The target was a DUF892 family protein from Rhodobacterales, bound in the models by a 68-residue minibinder.

Target sequence: MMRIDTLEDLYLEQLKDIYSANEQALDITKKMTDAASDADLGNALQAGAGSIRGGLAALEQMAQRHDEHLGGALCKGMKGLAIEAHAQALAQPFGDPATKDAMIITQFQHLAHYAIAGYGCLIAFADRLELDDDLASLKDCLDAAYVTDRTMTQLATGRRSNDART

Starting binder sequence: RKFSDAEIELFQKLLALARSENTEETKGEAERLLEQLKELKAKYGPNDREMNDIYFFINIKMKYHFGI

A model of the two together, with the target as the first chain:
Amino acid sequence: MMRIDTLEDLYLEQLKDIYSANEQALDITKKMTDAASDADLGNALQAGAGSIRGGLAALEQMAQRHDEHLGGALCKGMKGLAIEAHAQALAQPFGDPATKDAMIITQFQHLAHYAIAGYGCLIAFADRLELDDDLASLKDCLDAAYVTDRTMTQLATGRRSNDART
Amino acid sequence: RKFSDAEIELFQKLLALARSENTEETKGEAERLLEQLKELKAKYGPNDREMNDIYFFINIKMKYHFGI
């Protein structure tokens, strides 16, 4: 049926979009790691970069299974988020390193939430398309992104504030 | 299966619009479909993680493609 073919085409385009998003997120995450003052934040950002690299590798493997090439697309959503992260966390002067670190956490969480949402959308499509190998890989990517986001929330709030609300 | 066929179709239409030419007509159609997405999100409530993620993703796409 034509609808299933259309969803598959959109799915493949969204794989390319999220790959571009992760490339941009990795670049700005490395810069924020260099700018971070708190050692725990620096370590969390390095772990976040590792998670993003894992996502890039997983998306490359998925694309290979679909005989697709991932280069050449630009995710406008992540471009906007990365520009904002640079302007707010890196280019803006801060009188207090802890305040700069708080802004870095905020901006990184915007990037992480975009990735979480992108993986969530791909998962919904992969499940409908019955792409079980992709689905498993995407769930792993999503779980890694949630771990990183949870770590940042704990750093920002001293832990458990989100747990108390759930 | 978390989402119905109709719900997936709504997501699909909005994402396809985000890849279309930015015109008054495509932007207007996106705005109309975003109202349907807003109603859908309300149906799932404020704490449905998957719906919240998809809602956020599509809104970011609309913002940077159409300026809405």

The complexes were computed rather than measured, and each effect was judged by comparing how favorable a structure prediction model found the interfaces.

The first variant carried the change Phe57His in helix 3 of the binder. In the starting sequence, which served as the first parent sequence, Phe57 lay against Ile18, Tyr114, Ala117, Gly118 and Cys121 of the target. The change was expected to leave affinity essentially unaltered, and the parent sequence was retained. His57 kept all of these neighbors except Ile18 and formed a hydrogen bond to the backbone of target Gly118. The new polar contact may have compensated for the lost hydrophobic one.

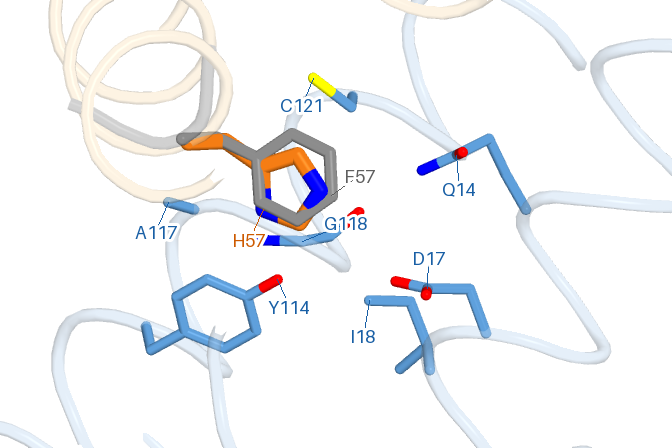
Close-up of Phe57His, with the old side chain in gray, the new one in orange, and target residues Gln14, Asp17, Ile18, Tyr114, Ala117, Gly118 and Cys121 in blue. Here and below, any dashes link polar atoms that lie close in one sampled model; the text goes by what most predictions agree on, which may be fewer bonds.

The next variant carried Arg19Glu, in helix 1. Arg19 of the binder rested on Glu13 of the target and formed a salt bridge with it. With glutamate in its place the modelled interface improved, and Arg19Glu was carried into the parent sequence. Glu19 formed a hydrogen bond with target Gln14 and touched Ile4 and Glu13, while binder His65 gained a hydrogen bond to target Lys76. Yet a salt bridge had been lost, and the new acid sat near two others, Glu13 and Asp17. The contacts therefore do not fully account for the gain, although the bond to Gln14 may have contributed.

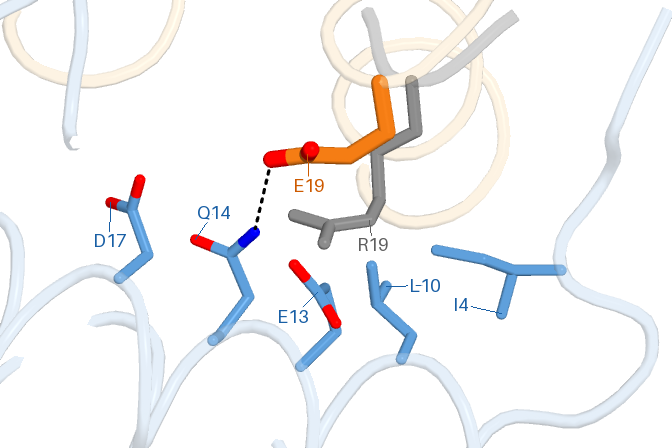
Close-up of Arg19Glu, showing target residues Ile4, Leu10, Glu13, Gln14 and Asp17.

Two changes were then combined, Gln12Val in helix 1 and Lys61Leu in helix 3. Gln12 had lain against Leu7 and Leu10 of the target, and Lys61 had formed a salt bridge with target Asp17. The modelled interface deteriorated, so neither change was kept. Val12 retained Leu10 but not Leu7, and Leu61 only grazed Gly77 and Tyr114. Elsewhere, binder Arg1 moved away from target Arg128, and Ile8 lost its contact with Phe125. The missing charge pair with Asp17 is a plausible cause, but the two changes were not separated.

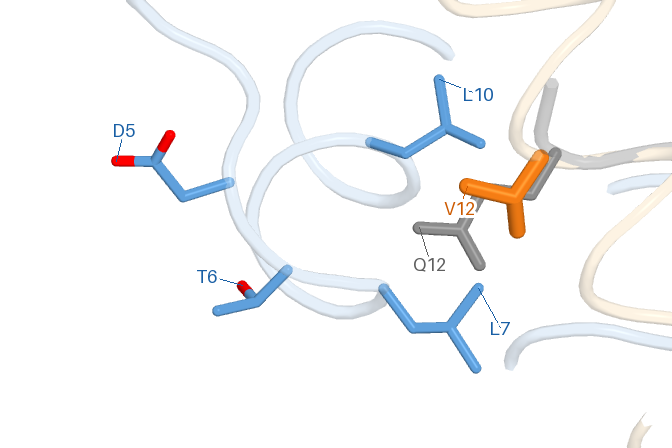
Close-up of Gln12Val, showing target residues Asp5, Thr6, Leu7 and Leu10.

Arg1Tyr altered the loop that precedes helix 1. Although Arg1 sat close to the like-charged Arg128 of the target, it lay against that residue, hydrogen-bonded to its backbone and formed a salt bridge with target Glu130. The tyrosine was expected to reduce affinity, and the parent sequence stood. Tyr1 made only slight contact with target Asp127, and binder Ile8 lost Phe125. Tyrosine has no positive charge with which to pair with Glu130, which probably explains part of the loss.

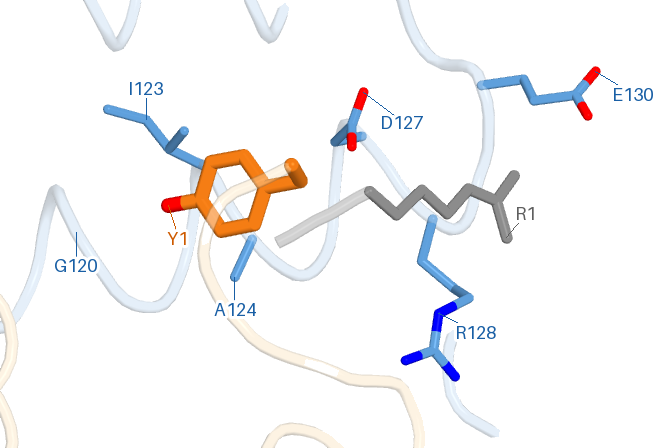
Close-up of Arg1Tyr, showing target residues Gly120, Ile123, Ala124, Asp127, Arg128 and Glu130.

The following variant joined Arg49Glu and Asp53Tyr, both in helix 3. Arg49 had rested on Tyr146 of the target, while Asp53 had touched Ala117 and hydrogen-bonded to Tyr146. Together the changes left the modelled interface much as it was, and they were not adopted. Glu49 scarcely reached Tyr146, whereas Tyr53 spread over His113, Ile116, Ala117 and Tyr146. Farther away, binder Arg1 and Ile8 lost contacts with Arg128 and Phe125. The larger surface of Tyr53 may have offset these losses, though the pair cannot show this directly.

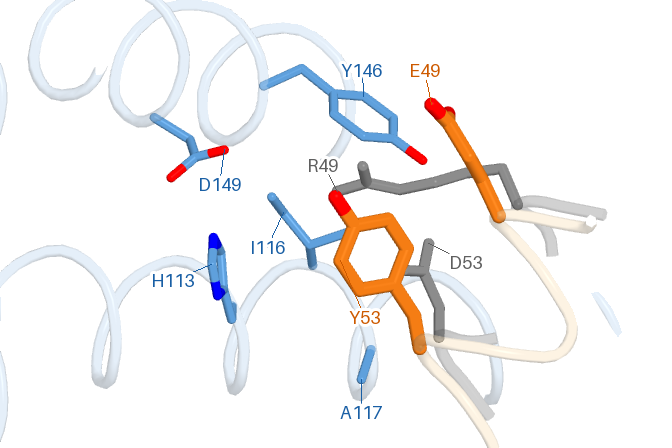
Close-up of Asp53Tyr and Arg49Glu, showing target residues His113, Ile116, Ala117, Tyr146 and Asp149.

Gln12Ser and Phe57Val were introduced together. In the parent sequence, Gln12 lay against target Leu7 and Leu10, and Phe57 filled the region formed by Ile18, Tyr114, Ala117, Gly118 and Cys121. The double change was expected to reduce affinity and was set aside. Ser12 touched Leu7, Leu10 and Phe125 only lightly, and Val57 kept only Ala117 and Cys121. Both new side chains were smaller than the old ones, so lost contact area is a likely reason, but its division between the two positions is unknown.

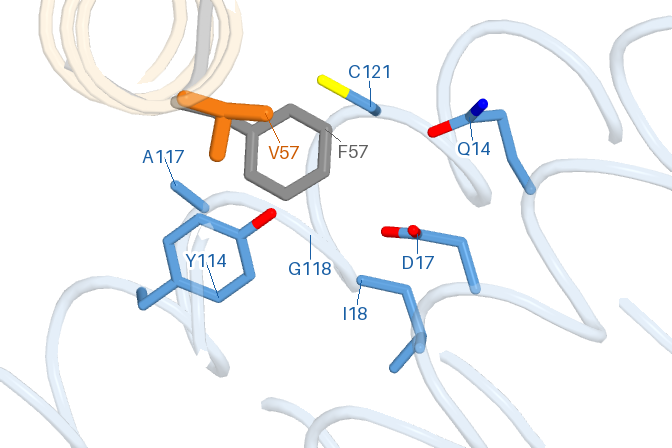
Close-up of Phe57Val, showing target residues Gln14, Asp17, Ile18, Tyr114, Ala117, Gly118 and Cys121.

Another pair, Leu15Met and Glu19Asp, fell in helix 1. Leu15 had rested on Leu10 and Phe125 of the target; Glu19 had touched Ile4 and Glu13 and hydrogen-bonded to Gln14, with Glu13 and Asp17 as acidic neighbors. The modelled interface deteriorated, and the parent sequence remained in place. Met15 in fact gained contacts with Gln14 and Cys121, and binder Lys61 gained a hydrogen bond to Gln14. Asp19, by contrast, was left with only the like charge of Glu13 nearby. The shorter acid may have been unable to keep the bond to Gln14, but the pair does not isolate that effect.

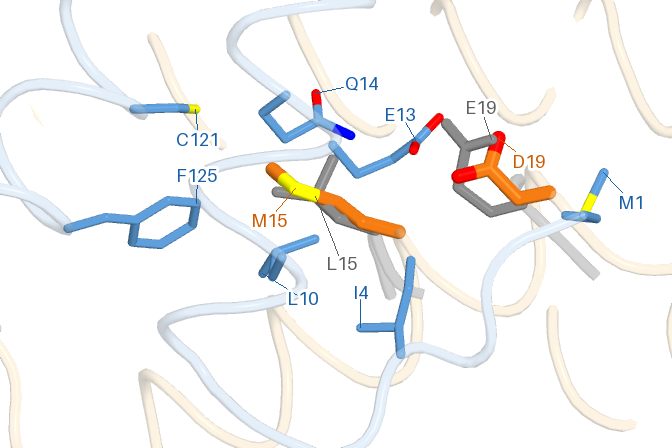
Close-up of Glu19Asp and Leu15Met, showing target residues Met1, Ile4, Leu10, Glu13, Gln14, Cys121 and Phe125.

Lys61Trp was examined on its own. Lys61, in helix 3 of the binder, formed a salt bridge with Asp17 of the target. The tryptophan was expected to reduce affinity greatly, and it was rejected. The model could not place Trp61 reliably, so no new contacts can be described. A bulky, uncharged ring cannot replace the charge pairing with Asp17, and this is the simplest explanation.

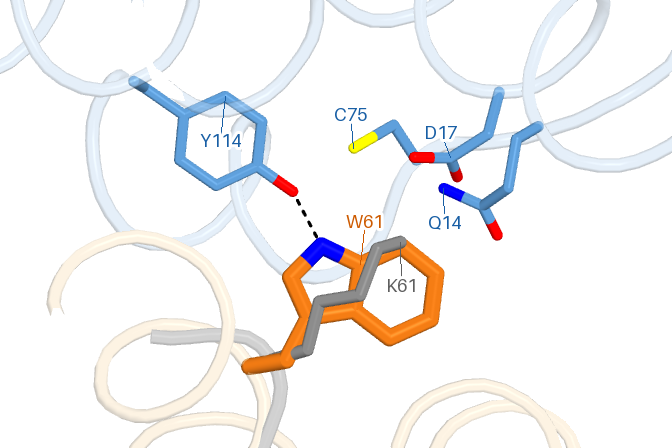
Close-up of Lys61Trp, showing target residues Gln14, Asp17, Cys75 and Tyr114.

The change Asp53Asn returned to helix 3, where Asp53 touched Ala117 and hydrogen-bonded to Tyr146 of the target. The modelled interface improved by a large margin, and Asn53 became part of the parent sequence. The asparagine preserved both interactions and added contact with target Ile116. Nearby, binder Phe56 exchanged Tyr114 for Ala117, and Ile60 lost Gly77. An uncharged amide may be easier to bury than a carboxylate while still offering a hydrogen bond, though the altered contacts alone seem modest for so large an effect.

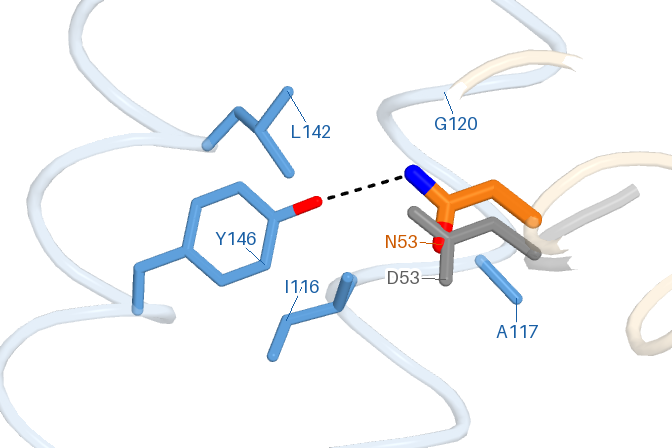
Close-up of Asp53Asn, showing target residues Ile116, Ala117, Gly120, Leu142 and Tyr146.

Leu15Ile replaced one aliphatic side chain in helix 1 with another of the same size. Leu15 had lain against Leu10 and Phe125 of the target. The change was expected to enhance affinity, and it was carried forward. Ile15 kept both neighbors and added Gln14, to which binder Lys61 now also hydrogen-bonded. The different branching of isoleucine may have suited this surface better.

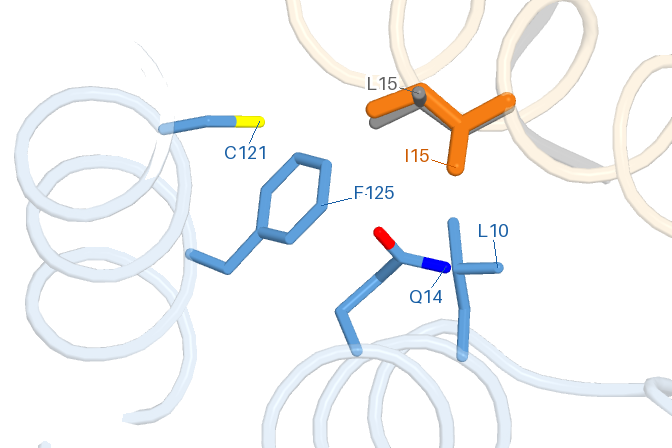
Close-up of Leu15Ile, showing target residues Leu10, Gln14, Cys121 and Phe125.

In Arg49Phe, an aromatic residue took the place of the helix 3 arginine that rested on Tyr146 of the target. The modelled interface deteriorated severely, and the arginine was kept. Phe49 left Tyr146 and settled against Ile116 and Leu142. Since these are hydrophobic partners, the contacts do not explain the size of the loss.

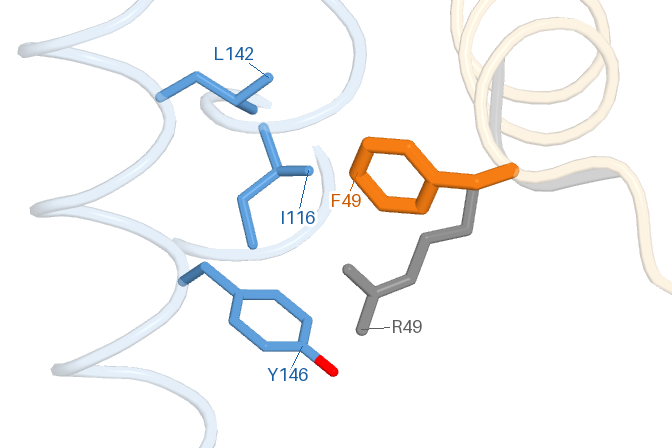
Close-up of Arg49Phe, showing target residues Ile116, Leu142 and Tyr146.

Ile8Thr affected a helix 1 residue that touched Leu7, Ala124, Phe125 and Arg128 of the target. A large reduction in affinity was predicted, and the parent sequence was unchanged. Thr8 retained only Phe125, and binder Phe56 lost Ala117. Threonine is smaller and more polar than isoleucine, so it probably covered this largely hydrophobic patch less well.

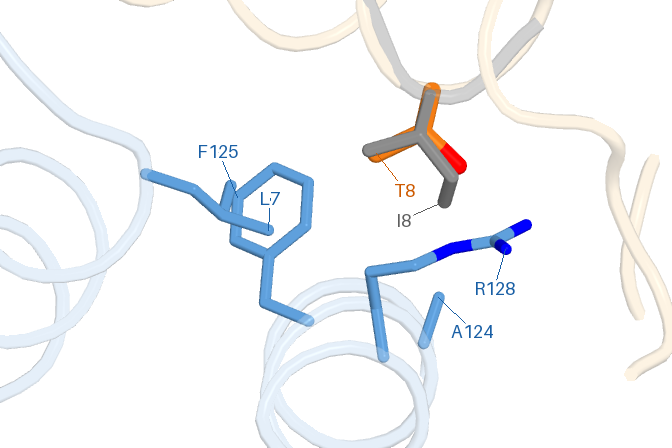
Close-up of Ile8Thr, showing target residues Leu7, Ala124, Phe125 and Arg128.

Tyr64Leu lay toward the end of helix 3, where Tyr64 covered Lys76, Gly77 and Gly80 of the target. The change was predicted to be neutral, and it was not carried forward. Leu64 made only faint contact with Lys76 and Gly77. Three other contacts also disappeared: binder Ile54 with Cys121, Lys61 with Gln14 and His65 with Lys76. The contacts do not show why these losses carried no predicted cost.

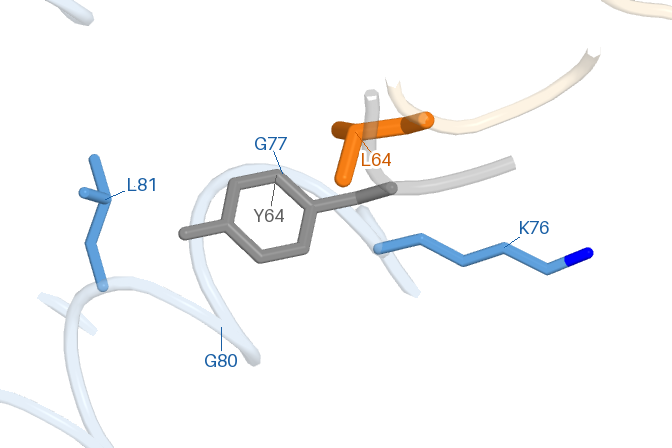
Close-up of Tyr64Leu, showing target residues Lys76, Gly77, Gly80 and Leu81.

Asp5Glu lengthened an acidic side chain at the start of helix 1, where Asp5 formed a salt bridge with Arg128 of the target. Predicted affinity was about the same, and the aspartate stayed. Glu5 touched Arg128 only slightly. The retained negative charge may still have suited the nearby arginine, even without a close salt bridge.

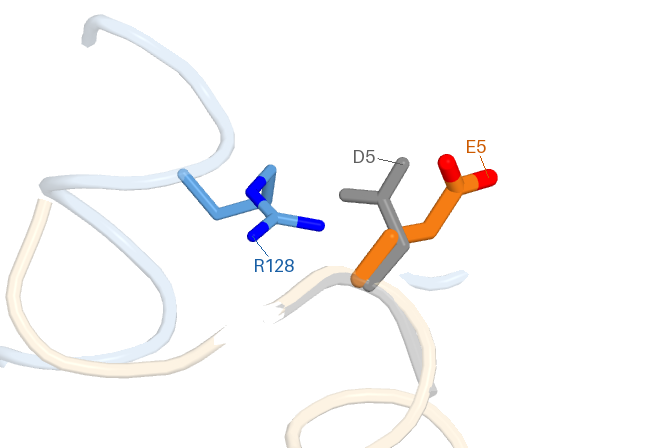
Close-up of Asp5Glu, showing target residue Arg128.

Phe57Tyr added a hydroxyl group to the ring that lay against Ile18, Tyr114, Ala117, Gly118 and Cys121 of the target. The modelled interface neither improved nor deteriorated appreciably, and the phenylalanine was retained. Tyr57 preserved every one of these contacts and gained a hydrogen bond to target Gln14. Elsewhere, binder Asp5 came to rest on Arg128, but Arg1 lost its salt bridge with Glu130. That loss may have balanced the added bond.

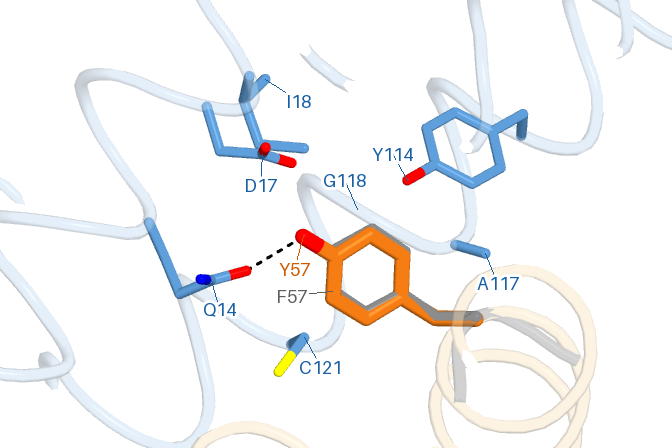
Close-up of Phe57Tyr, showing target residues Gln14, Asp17, Ile18, Tyr114, Ala117, Gly118 and Cys121.

Phe3Gly removed a side chain from the loop before helix 1, where Phe3 lay against Ala124 of the target. The variant was expected to reduce affinity, and the parent sequence was kept. Gly3 had no lasting contact with the target. Binder Arg1, Ile8 and Phe11 lost Glu130, Leu7 and Phe125 respectively, while Ile15 gained Cys121 and Phe56 gained Leu81 and His110. The absence of the hydrophobic ring is the likeliest cause.

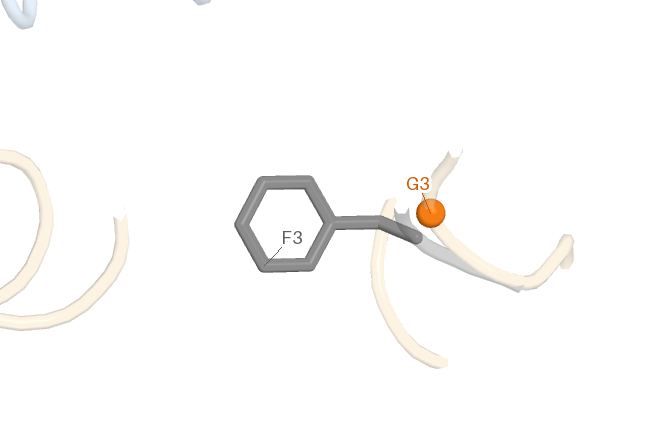
Close-up of Phe3Gly, with the old binder laid onto the new pose and no target residue close enough to be drawn.

Ala16Val in helix 1 and Phe56Leu in helix 3 were made together. Ala16 had only brushed Leu10 of the target, whereas Phe56 had lain against His113, Tyr114 and Ala117. The modelled interface improved, and both changes entered the parent sequence. Val16 made fuller contact with Leu10, and Leu56 kept His113 and Ala117 but not Tyr114. The larger side chain at position 16 may have helped, although the contribution of each change remains unresolved.

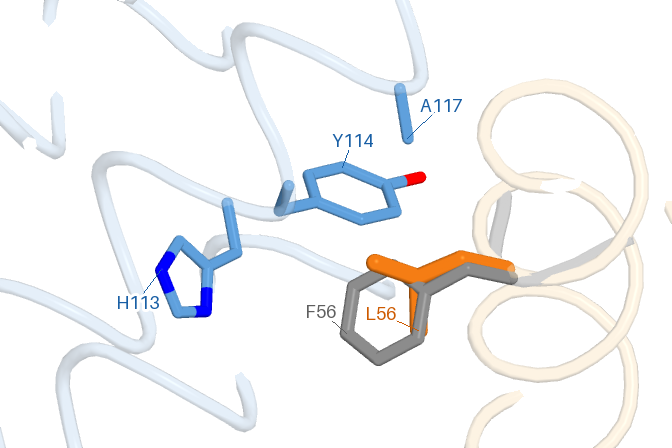
Close-up of Phe56Leu, showing target residues His113, Tyr114 and Ala117.

Phe3Pro placed a proline in the loop where Phe3 had rested on Ala124 of the target. The modelled interface deteriorated greatly, and the change was discarded. The backbone of Pro3 hydrogen-bonded to target Arg128, and binder Lys2 formed a salt bridge with Asp127. Against this, Arg1 lost its salt bridge with Glu130 and Ile8 lost Ala124. Losing the aromatic side chain probably outweighed the new polar contacts.

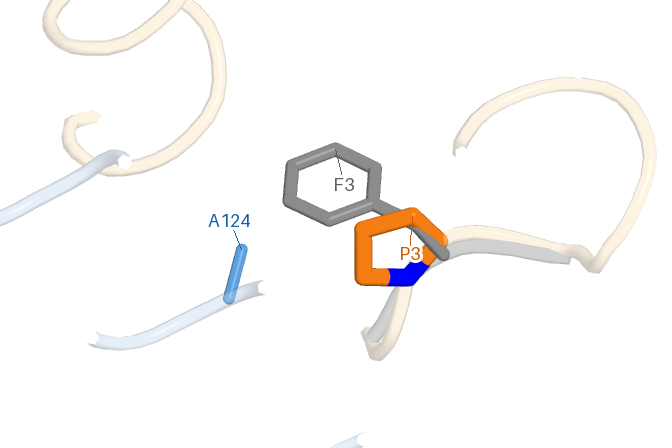
Close-up of Phe3Pro, showing target residue Ala124.

Ile15Lys and Lys61Phe were then combined. Ile15 had lain against Leu10, Gln14 and Phe125 of the target, while Lys61 had hydrogen-bonded to Gln14 and formed a salt bridge with Asp17. The pair was expected to reduce affinity greatly, and the parent sequence was left intact. Neither new side chain could be positioned with confidence. A charge had been put beside hydrophobic residues and another removed from beside Asp17; either could have been harmful, but their effects were not separated.

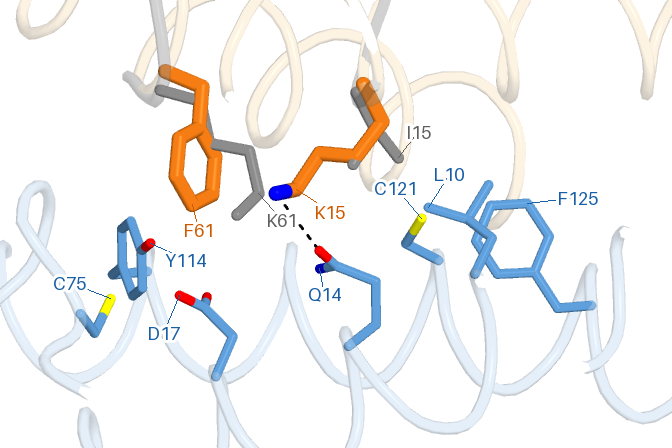
Close-up of Ile15Lys and Lys61Phe, showing target residues Leu10, Gln14, Asp17, Cys75, Tyr114, Cys121 and Phe125.

The best sequence overall was therefore the one that had gained Ala16Val and Phe56Leu, on top of Arg19Glu, Asp53Asn and Leu15Ile. Its modelled interface was much improved over that of the starting binder.

Final binder sequence: RKFSDAEIELFQKLIVLAESENTEETKGEAERLLEQLKELKAKYGPNDREMNNIYLFINIKMKYHFGI

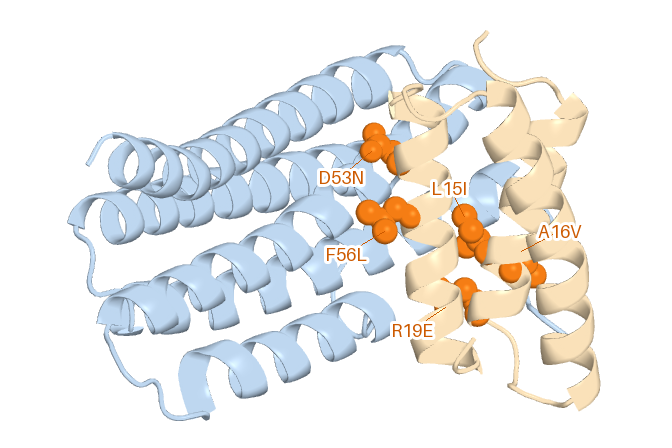
The whole final complex, with the target in pale blue, the binder in pale orange, and the side chains that differ from the start as orange spheres.

For this target, the predictions favored a binder with a hydrophobic face on helix 1. Position 8 needed an aliphatic side chain against Leu7, Ala124 and Phe125 of the target, and threonine was a poor substitute. At position 15 isoleucine was preferred to leucine; methionine and lysine appeared only in unfavorable pairs, so their own effects are uncertain. In the preceding loop, Phe3 was favored over both glycine and proline, and Arg1 over tyrosine, in keeping with its position near Glu130.

On helix 3, position 53 favored asparagine, a neutral side chain that could hydrogen-bond to Tyr146. Position 57 accepted phenylalanine, tyrosine or histidine, which suggests a place for an aromatic ring; valine fared worse, but only alongside a change at position 12. Lys61 was best left as a positive charge facing Asp17, since tryptophan alone was strongly unfavorable and both leucine and phenylalanine occurred in unfavorable pairs. Phenylalanine was also to be avoided at position 49, although glutamate there was tolerated together with Tyr53.

Some lessons are less settled. Glutamate was preferred to arginine at position 19 despite its acidic surroundings, so simple charge matching was not a sufficient guide. Positions 5 and 64 tolerated the single changes made there, and the benefit of Val16 and Leu56 belongs to the pair. Overall, the predictions favored preserving the hydrophobic contacts of Phe3 and Ile8 and the charge of Lys61, with further gains sought through modest changes in side-chain shape and polarity.